# Fitting a helical minibinder to Exonuclease V

An exposed hydrophobic helix poses a problem of fit. A binder has to cover its nonpolar side chains without crowding them, while leaving nearby polar groups either wet or hydrogen-bonded. The target here, a bacterial Exonuclease V subunit, presents such a helix, flanked by strands and loops.

Target sequence: MLNTLVEEEDAERLFRRFRAAGELPYGAFGEICWDAQRQEMQQLASRVIACRKPSQSLEVDLLCNGVQLTGWLPQVQEDGLLRWRPSLISVAQGVQLWLEHLVYCASGGSGESRLFLRKEGEWRFPPLDKAQAIALPGATD

Starting minibinder, 84 residues: SFLMRMFGSLLMGAKDQIKAFKEFEKEAKNDKEMMEDVIEFLPAFLKNIDVFKILNKFSDKEVKKIRKTAKKVIKKLKKRLKKN

Backbone model:
């Protein structure tokens, strides 16, 4: 639902899907619950959209202590990682964003990483240089 | 802030990270909110410790010490929190 609102999809079609799936109470109470949930998701989407920029995947290819960390970081913007989740803030989510941020910085990223959550929740991590993120194996030996 | 110090500790060398985890226990033991934060922080770190091992260039021996210290801190704080 949140990704759909960020991509500007038809809210009425989403409401019908949720009701048909039994995700909402029946009748007027179901419409009240959907309106409140949609309004909260629209507020979250507005915070995300205000920061949203063109994004791409960043190739990760780090060689650390004889072990190679390879893969891709999705949705990397020029000014950092932008993430969002339709849940309340938690420290565990902060640790997960911190890990992505460290990999991003170790791969040459110079931006600030942010995770937007419900009820004005946010994790935000400042830029780190490559030495702070990790010590890369650059030894000639 | 206490939260920023916890995240910053994950950038430290193995010896300093172990010391930091012990200090977090000491500082948090009389503050319910801080105890809850550490109890949420350390299990999330442990779930991802193999990636942190790679990023920080820890040896297998250092990882074992870090894991052991983190688990002890979690247990001590969970016991203290159960007084409620």
């Amino acid at each position: 639902m949140l990704n759909t609102l960020v991509e500007e999809e038809d809210a009425e079609r989403l409401f019908r899907r949720f009701r048909a799936a039994g995700e909402l109470p029946y009748g007027a109470f179901g419409e009240i619950c959907w309106d409140a949930q949609r309004q909260e998701m629209q507020q979250l989407a507005s915070r995300v959209i205000a920061c949203r920029k063109p994004s791409q995947s960043l190739e990760v290819d780090l060689l650390c202590n004889g072990v190679q960390l390879t893969g891709w970081l999705p949705q990397v913007q020029e000014d950092g990682l932008l993430r969002w989740r339709p849940s309340l803030i938690s420290v565990a989510q902060g640790v997960q964003l911190w890990l992505e941020h460290l990999v991003y910085c170790a791969s040459g990223g110079s931006g600030e990483s942010r995770l937007f959550l419900r009820k004005e929740g946010e994790w935000r991590f400042p830029p780190l240089d490559k030495a702070q993120a990790i010590a890369l194996p650059g030894a000639t030996d | 802030s206490f939260l920023m110090r916890m995240f910053g500790s994950l950038l430290m060398g193995a010896k300093d990270q172990i010391k930091a985890f012990k200090e977090f226990e000491k500082e948090a033991k009389n503050d319910k909110e801080m105890m809850e934060d550490v109890i949420e922080f350390l299990p999330a770190f442990l779930k991802n410790i193999d990636v942190f091992k790679i990023l920080n260039k820890f040896s297998d021996k250092e990882v074992k010490k870090i894991r052991k210290t983190a688990k002890k801190v979690i247990k001590k704080l969970k016991k203290r929190l159960k007084k409620n």

All structures and binding changes here are computed by a structure prediction model, not measured.

At the start, binder helices 1 and 3 lie against the target helix that carries V91, V95, W98, L99 and L102. The end of helix 3 and the following loop reach target C64, N65, V67 and L69. In this discussion, residues numbered 57 or lower belong to the binder, and those numbered 62 or higher to the target. Each variant is built on, and compared with, the working design, meaning the best sequence so far.

## The face of the target helix

The first variant carries G8->M and L11->I in helix 1. G8 has no stable contact, while L11 rests against target W98 and L102. In this binder, the pair boosts predicted binding and becomes the working design. M8 now covers W98, and I11 meets L102 and L136. Added nonpolar cover and the removal of a flexible glycine from a helix could both help, but neither substitution is tested alone.

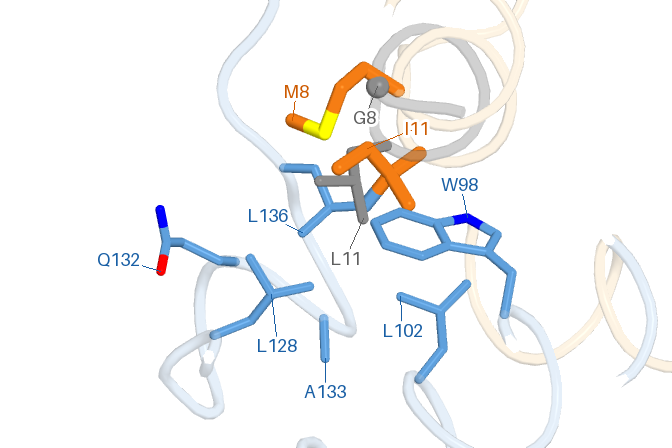
L11->I and G8->M near target W98, L102 and L136, with old side chains gray, new ones orange and target residues blue. The close-ups each come from a single predicted structure, whose polar contacts are dashed; the description keeps to bonds found in a majority of the models.

Next come I11->Y and N48->M. I11 touches L102 and L136, and N48, in helix 3, touches L99. Per the model, binding moves sharply downward relative to the working design. No reliable bound arrangement emerges, so there are no contacts to explain the loss.

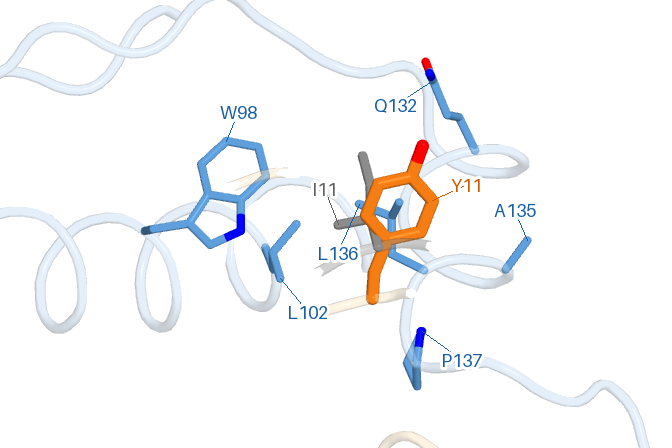
I11->Y near target W98, L102 and L136.

E40->D and F52->L shrink two helix 3 residues. E40 lies along S90, V91 and A92 and hydrogen-bonds to the V91 backbone, while F52 covers L99 and L102. When it comes to this pair, predicted binding gets much worse. D40 still finds backbone hydrogen bonds, but L52 only grazes L99, the binder shifts, and V51 leaves L99. The shorter side chains may lack the reach to hold helix 3 in place.

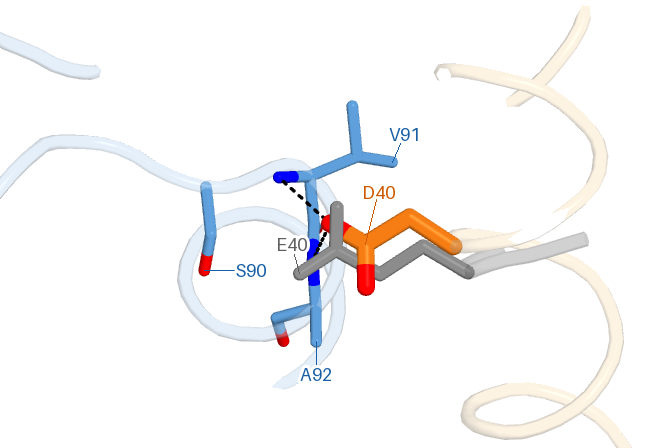
E40->D beside target S90, V91 and A92.

## The end of helix 3 and the adjoining loop

Another variant combines G13->P, P43->E, V51->I and K57->G. Loop residue G13 and helix 3 residue P43 make no lasting contact; V51 touches L99, and K57 leans on C64 and N65. The model's call is improved binding, and all four enter the working design. G57 makes a backbone hydrogen bond to N65, I51 keeps L99, and F52 gains V95. P13 and E43 stay off the target, though proline generally suits a loop better than mid-helix. The credit cannot be divided among them.

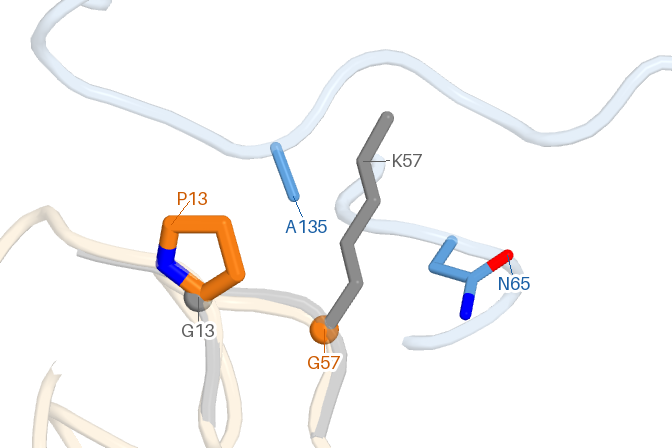
K57->G and G13->P with target N65 and A135, the old binder overlaid on the new pose.

I11->V and L55->F follow. I11 now contacts L102 and Q132; L55, in helix 3, contacts L102 and V103 and shares a backbone hydrogen bond with A135. These substitutions do not appreciably alter predicted binding and are not kept. F55 adds L69, L99 and I134, but V11 gives up Q132 and I51 loses L99, so gains and losses may cancel.

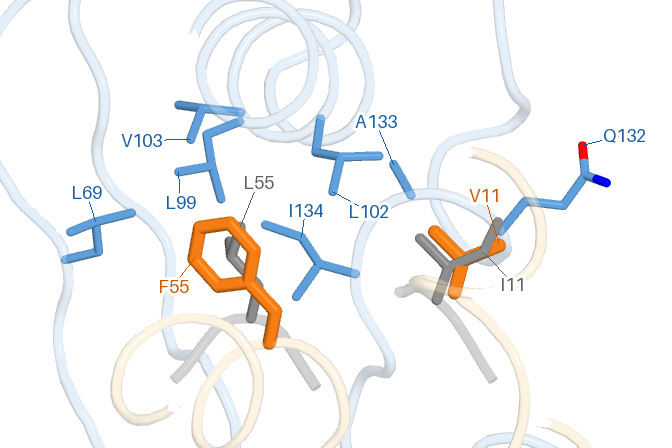
L55->F and I11->V among target L69, L99, L102 and I134.

## From target V91 to L102

E40->G removes the side chain that bonds to the V91 backbone, and F52->L replaces the ring over V95, L99 and L102. Modelled binding moves downward. G40 and L52 both make only glancing contact, and the binder repositions, pulling I51 off L99 and L55 off L102. New backbone bonds to N65 apparently cannot repay the lost packing.

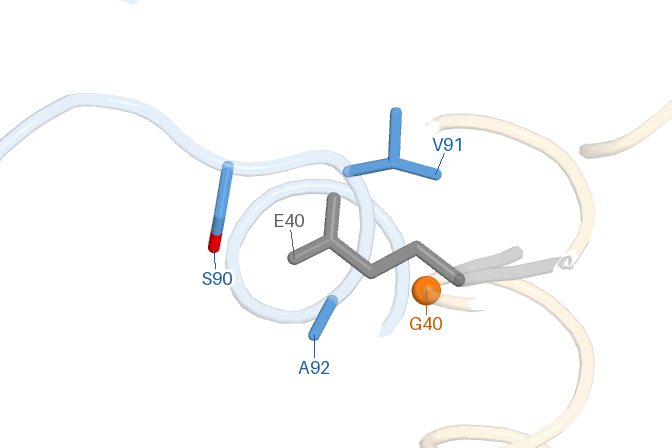
E40->G at target S90, V91 and A92.

The next variant carries F7->M, I11->H, E40->D and F52->Y. F7, in helix 1, sits in a pocket formed by G94, V95, W98, W123 and F125. I11 meets L102 and Q132, E40 spans S90 to A92, and F52 covers V95, L99 and L102. Here, predicted binding gets far worse. M7 retains the pocket contacts, and H11 and Y52 bond to the backbones of Q132 and V95, respectively, but D40 scarcely reaches V91. Polar groups pay to shed water, so the new hydrogen bonds may bring little net benefit.

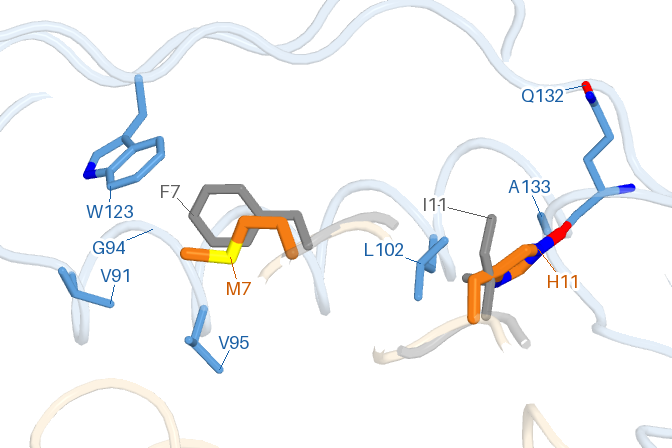
F7->M and I11->H with target V95, L102, W123 and Q132.

L3->Y, E40->V, F41->L and N48->W alter residues that touch W123, the S90 to A92 stretch, V95 and L99, respectively. The prediction is weakened binding. Y3 adds V91 and W48 stays on L99, but V40 cannot make glutamate's hydrogen bond, and L41 trades V95 for V91. L10 also leaves W98, so looser packing may compound the missing bond.

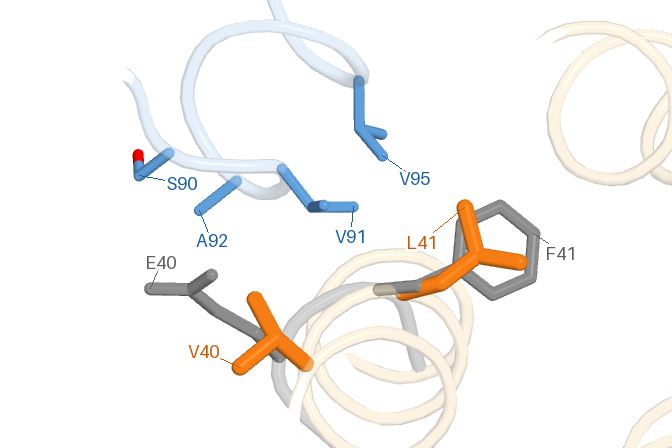
E40->V and F41->L against target V91, A92 and V95.

## Around target W98 and V95

Consider M4->P, M8->L, E36->K and I51->G. Both methionines touch W98, I51 touches L99, and E36 has no regular partner on the target. This set leaves predicted binding essentially unaltered, and the working design stays. P4, L8 and K36 make no persistent contact and G51 only brushes L99, while F52 picks up W98. The lost contacts seem peripheral, or F52 may compensate for them.

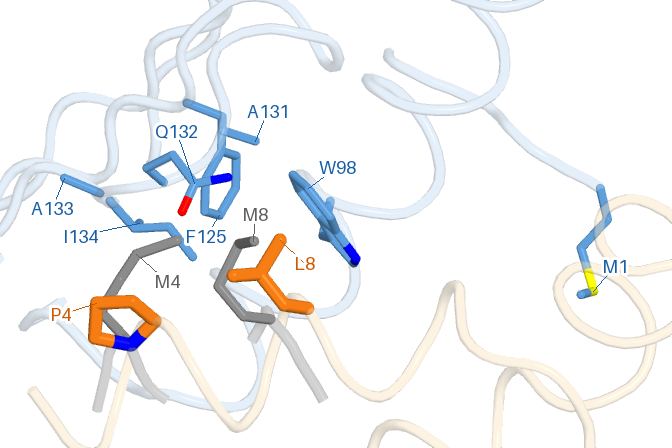
M4->P and M8->L near target W98 and F125.

M4->H and F7->M change a residue lying on W98 and the ring in the neighbouring pocket. Per the model, binding moves neither up nor down, so neither is adopted. H4 loses steady contact, but M7 reproduces the contacts of F7, including its backbone hydrogen bond to W98. A long, flexible, nonpolar side chain can apparently stand in for this ring.

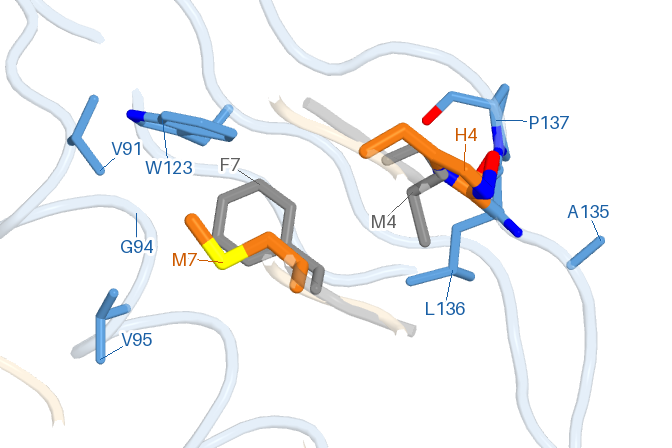
F7->M and M4->H with target G94, V95 and W123.

F41->I and F52->L replace two helix 3 rings, one on V95 and the other across V95, L99 and L102. With this pair, predicted binding gets much worse. I41 moves to V91, L52 holds only L99, and both M4 and L10 lose W98. Since E40 is retained this time, the result suggests that aromatic bulk on helix 3 matters in its own right.

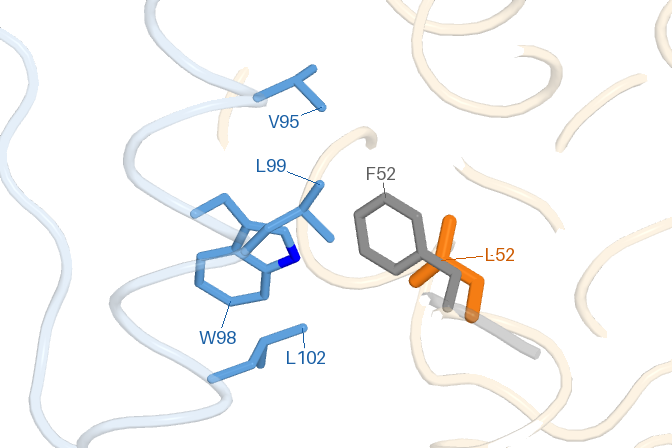
F52->L facing target V95, W98, L99 and L102.

F7->L and L10->D change the pocket residue and a helix 1 leucine resting on W98. The computed verdict is greatly weakened binding. L7 keeps the backbone hydrogen bond but stops packing against W98 and F125, and D10 turns to Q132. A poorly filled pocket and a charge beside the tryptophan are both plausible costs.

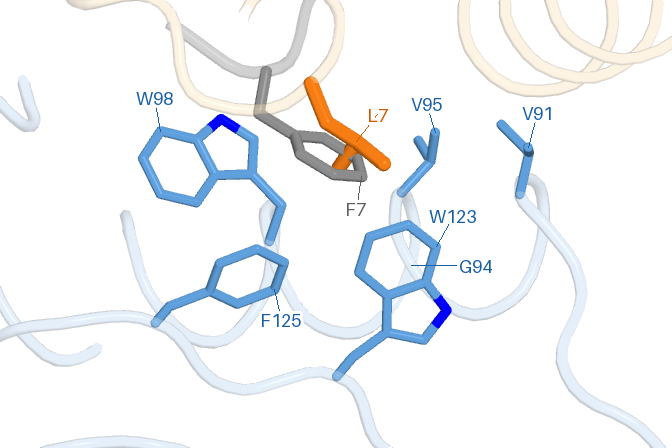
F7->L among target V95, W98, W123 and F125.

## The strand edge near target C64

L10->W enlarges a residue on W98, and I54->L reshapes a helix 3 residue that touches C64 and V67. In this binder, they sharply reduce predicted binding. W10 spreads over V95, W98 and L99, but F41 loses V95, A44 loses A92, and L54 keeps only V67. The tryptophan may wedge helix 3 away, or leucine may fit the strand edge less well.

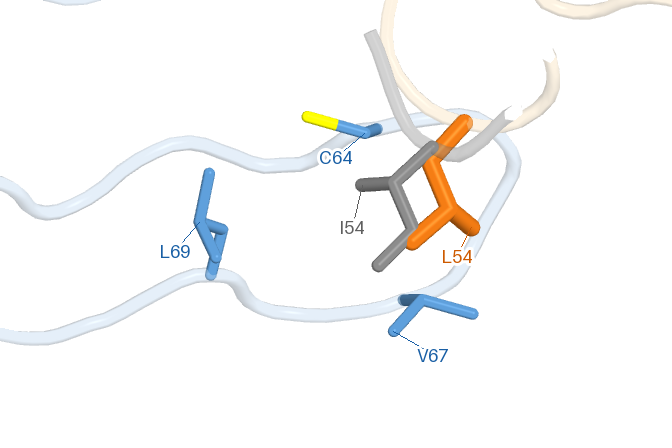
I54->L beside target C64, V67 and L69.

F41->Y adds a hydroxyl to the ring on V95, and L55->W enlarges the residue on L102 and V103. Modelled binding moves downward. W55 reaches widely, adding L62, C64, L69 and A106, yet the backbone bond to A135 disappears and I54 loses C64. Y41 only skims V91 and V95. The bulkier residues may gain ground at their neighbours' expense.

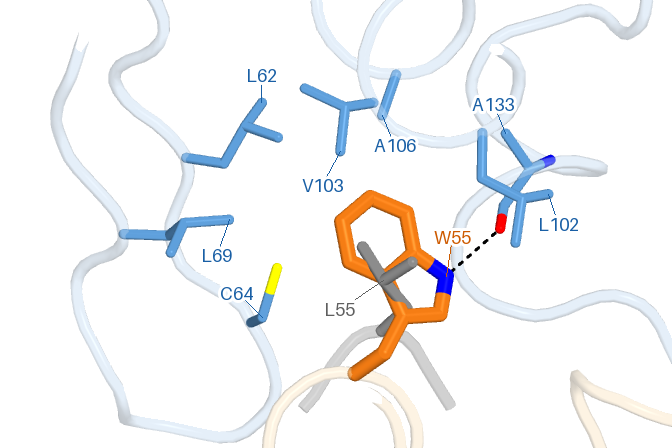
L55->W among target L62, C64, L69, L102 and V103.

## The start of the target helix

S1->V, L3->Y, F7->Y and E40->I come together. S1 has no fixed contact, L3 touches W123, F7 fills its pocket, and E40 bonds to V91. For this combination, predicted binding gets worse. V1 stays free, Y3 adds V91, and Y7 keeps the pocket while bonding to the V91 backbone. I40 touches V91 and A92 without a hydrogen bond. Tyrosine's neutral hydroxyl may be a poor replacement for a carboxylate, whose charge suits the start of a helix.

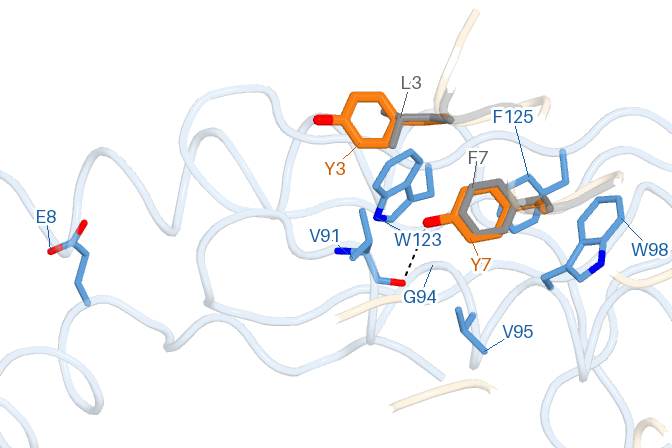
F7->Y and L3->Y with target V91, W98 and W123.

F7->I, E40->Y, A44->S and I54->P span the site. Besides the pocket ring and the glutamate at V91, they replace the alanine against A92 and V95 and the isoleucine against C64 and V67. The model calls binding severely weakened. It cannot place the binder with confidence, leaving the cause open, although proline may disrupt the end of helix 3.

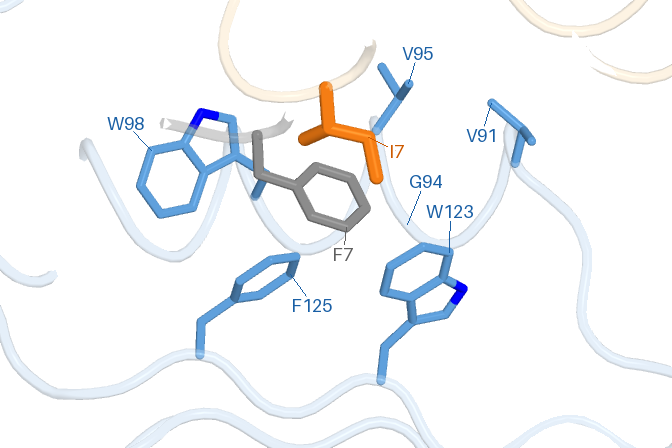
F7->I near target G94, V95, W98 and F125.

E40->L and A44->L sit about a helical turn apart, where E40 contacts S90 to A92 and A44 contacts A92 and V95. Together they greatly reduce predicted binding. L40 hardly meets the target. L44 keeps alanine's partners, but farther along, I51 loses L99, F52 loses V95 and L55 loses V103. Extra bulk at 44 may lever helix 3 outward just as the hydrogen bond at 40 is removed.

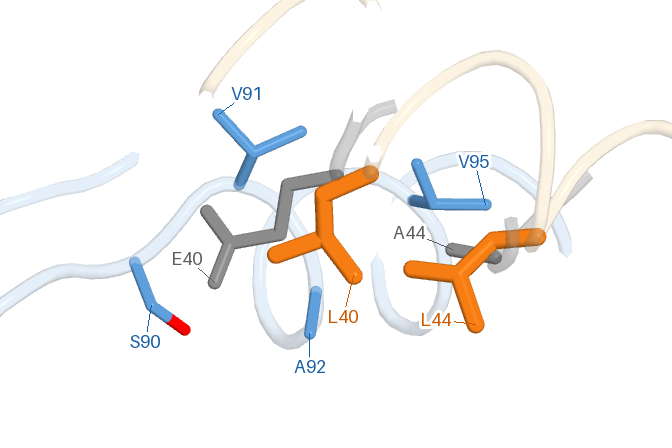
E40->L and A44->L against target S90, V91, A92 and V95.

## Beside target W123, W98 and L102

L3->Y and F52->W enlarge the residue on W123 and the ring over V95, L99 and L102. Per the model, binding holds about level, and the working design is retained. Y3 adds V91, and W52 covers W98, L99 and L102 as the binder shifts, with M4 losing W98 and L55 losing L102. Position 52 appears to accept another large, mostly nonpolar ring.

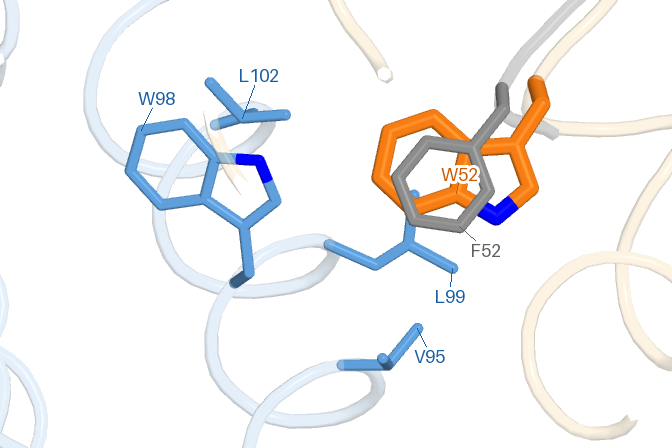
F52->W facing target V95, W98, L99 and L102.

F2->Y, L3->M, L10->Q and I11->D all lie in helix 1. F2 has no consistent contact, L3 touches W123, L10 touches W98, and I11 touches L102 and Q132. When it comes to this set, predicted binding gets far worse. Y2 remains free and M3 adds V91, but Q10 only brushes V95 and W98, and D11 sets a charge against L102. Polar side chains probably suit this nonpolar patch poorly, as the L10->D variant also suggests.

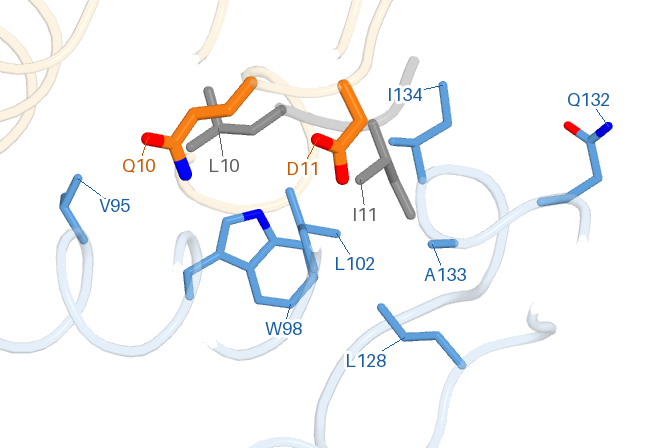
I11->D and L10->Q near target V95, W98, L102 and Q132.

## The interface as a whole

The best design carries G8->M, L11->I, G13->P, P43->E, V51->I and K57->G. It is predicted to bind far better than the starting design, with a confidently modelled interface.

Final sequence: SFLMRMFMSLIMPAKDQIKAFKEFEKEAKNDKEMMEDVIEFLEAFLKNIDIFKILNGFSDKEVKKIRKTAKKVIKKLKKRLKKN

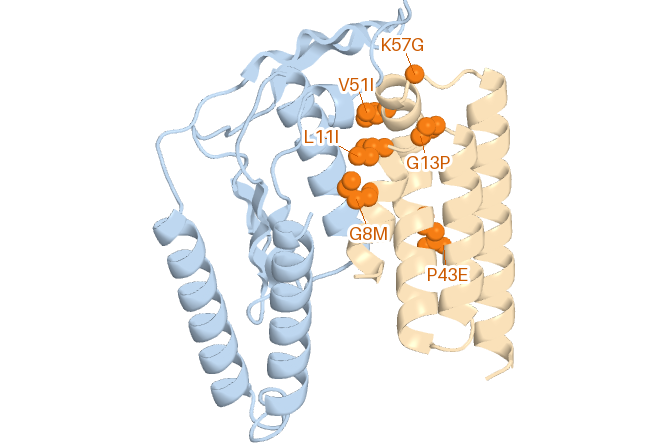
The final complex, with the target pale blue, the binder pale orange and side chains that differ from the start as orange spheres.

Because every variant combines substitutions, preferences at single positions are inferences. On binder helix 1, the predictions favor phenylalanine or methionine at 7, filling the pocket beside target W98, with leucine at 10 and a compact aliphatic residue such as isoleucine at 11. Positions 3, 4 and 8 look more forgiving.

On helix 3, they favor glutamate at 40, bonding to the target V91 backbone, followed by phenylalanine at 41 and a small alanine at 44, both against V95. Position 52 suits phenylalanine or tryptophan over L99 and L102. Isoleucine at 54 fits the strand edge, leucine or phenylalanine at 55 covers L102 and V103, and glycine at loop position 57 accompanies a backbone bond to N65.

The predictions disfavor designs that replace E40, put polar or charged groups at 10 or 11, shrink or hydroxylate the rings at 41 and 52, or add bulk at 10 or 44. They favor a closely fitted nonpolar core with hydrogen bonds at its edges, where each side chain leaves room for its neighbours to reach the target.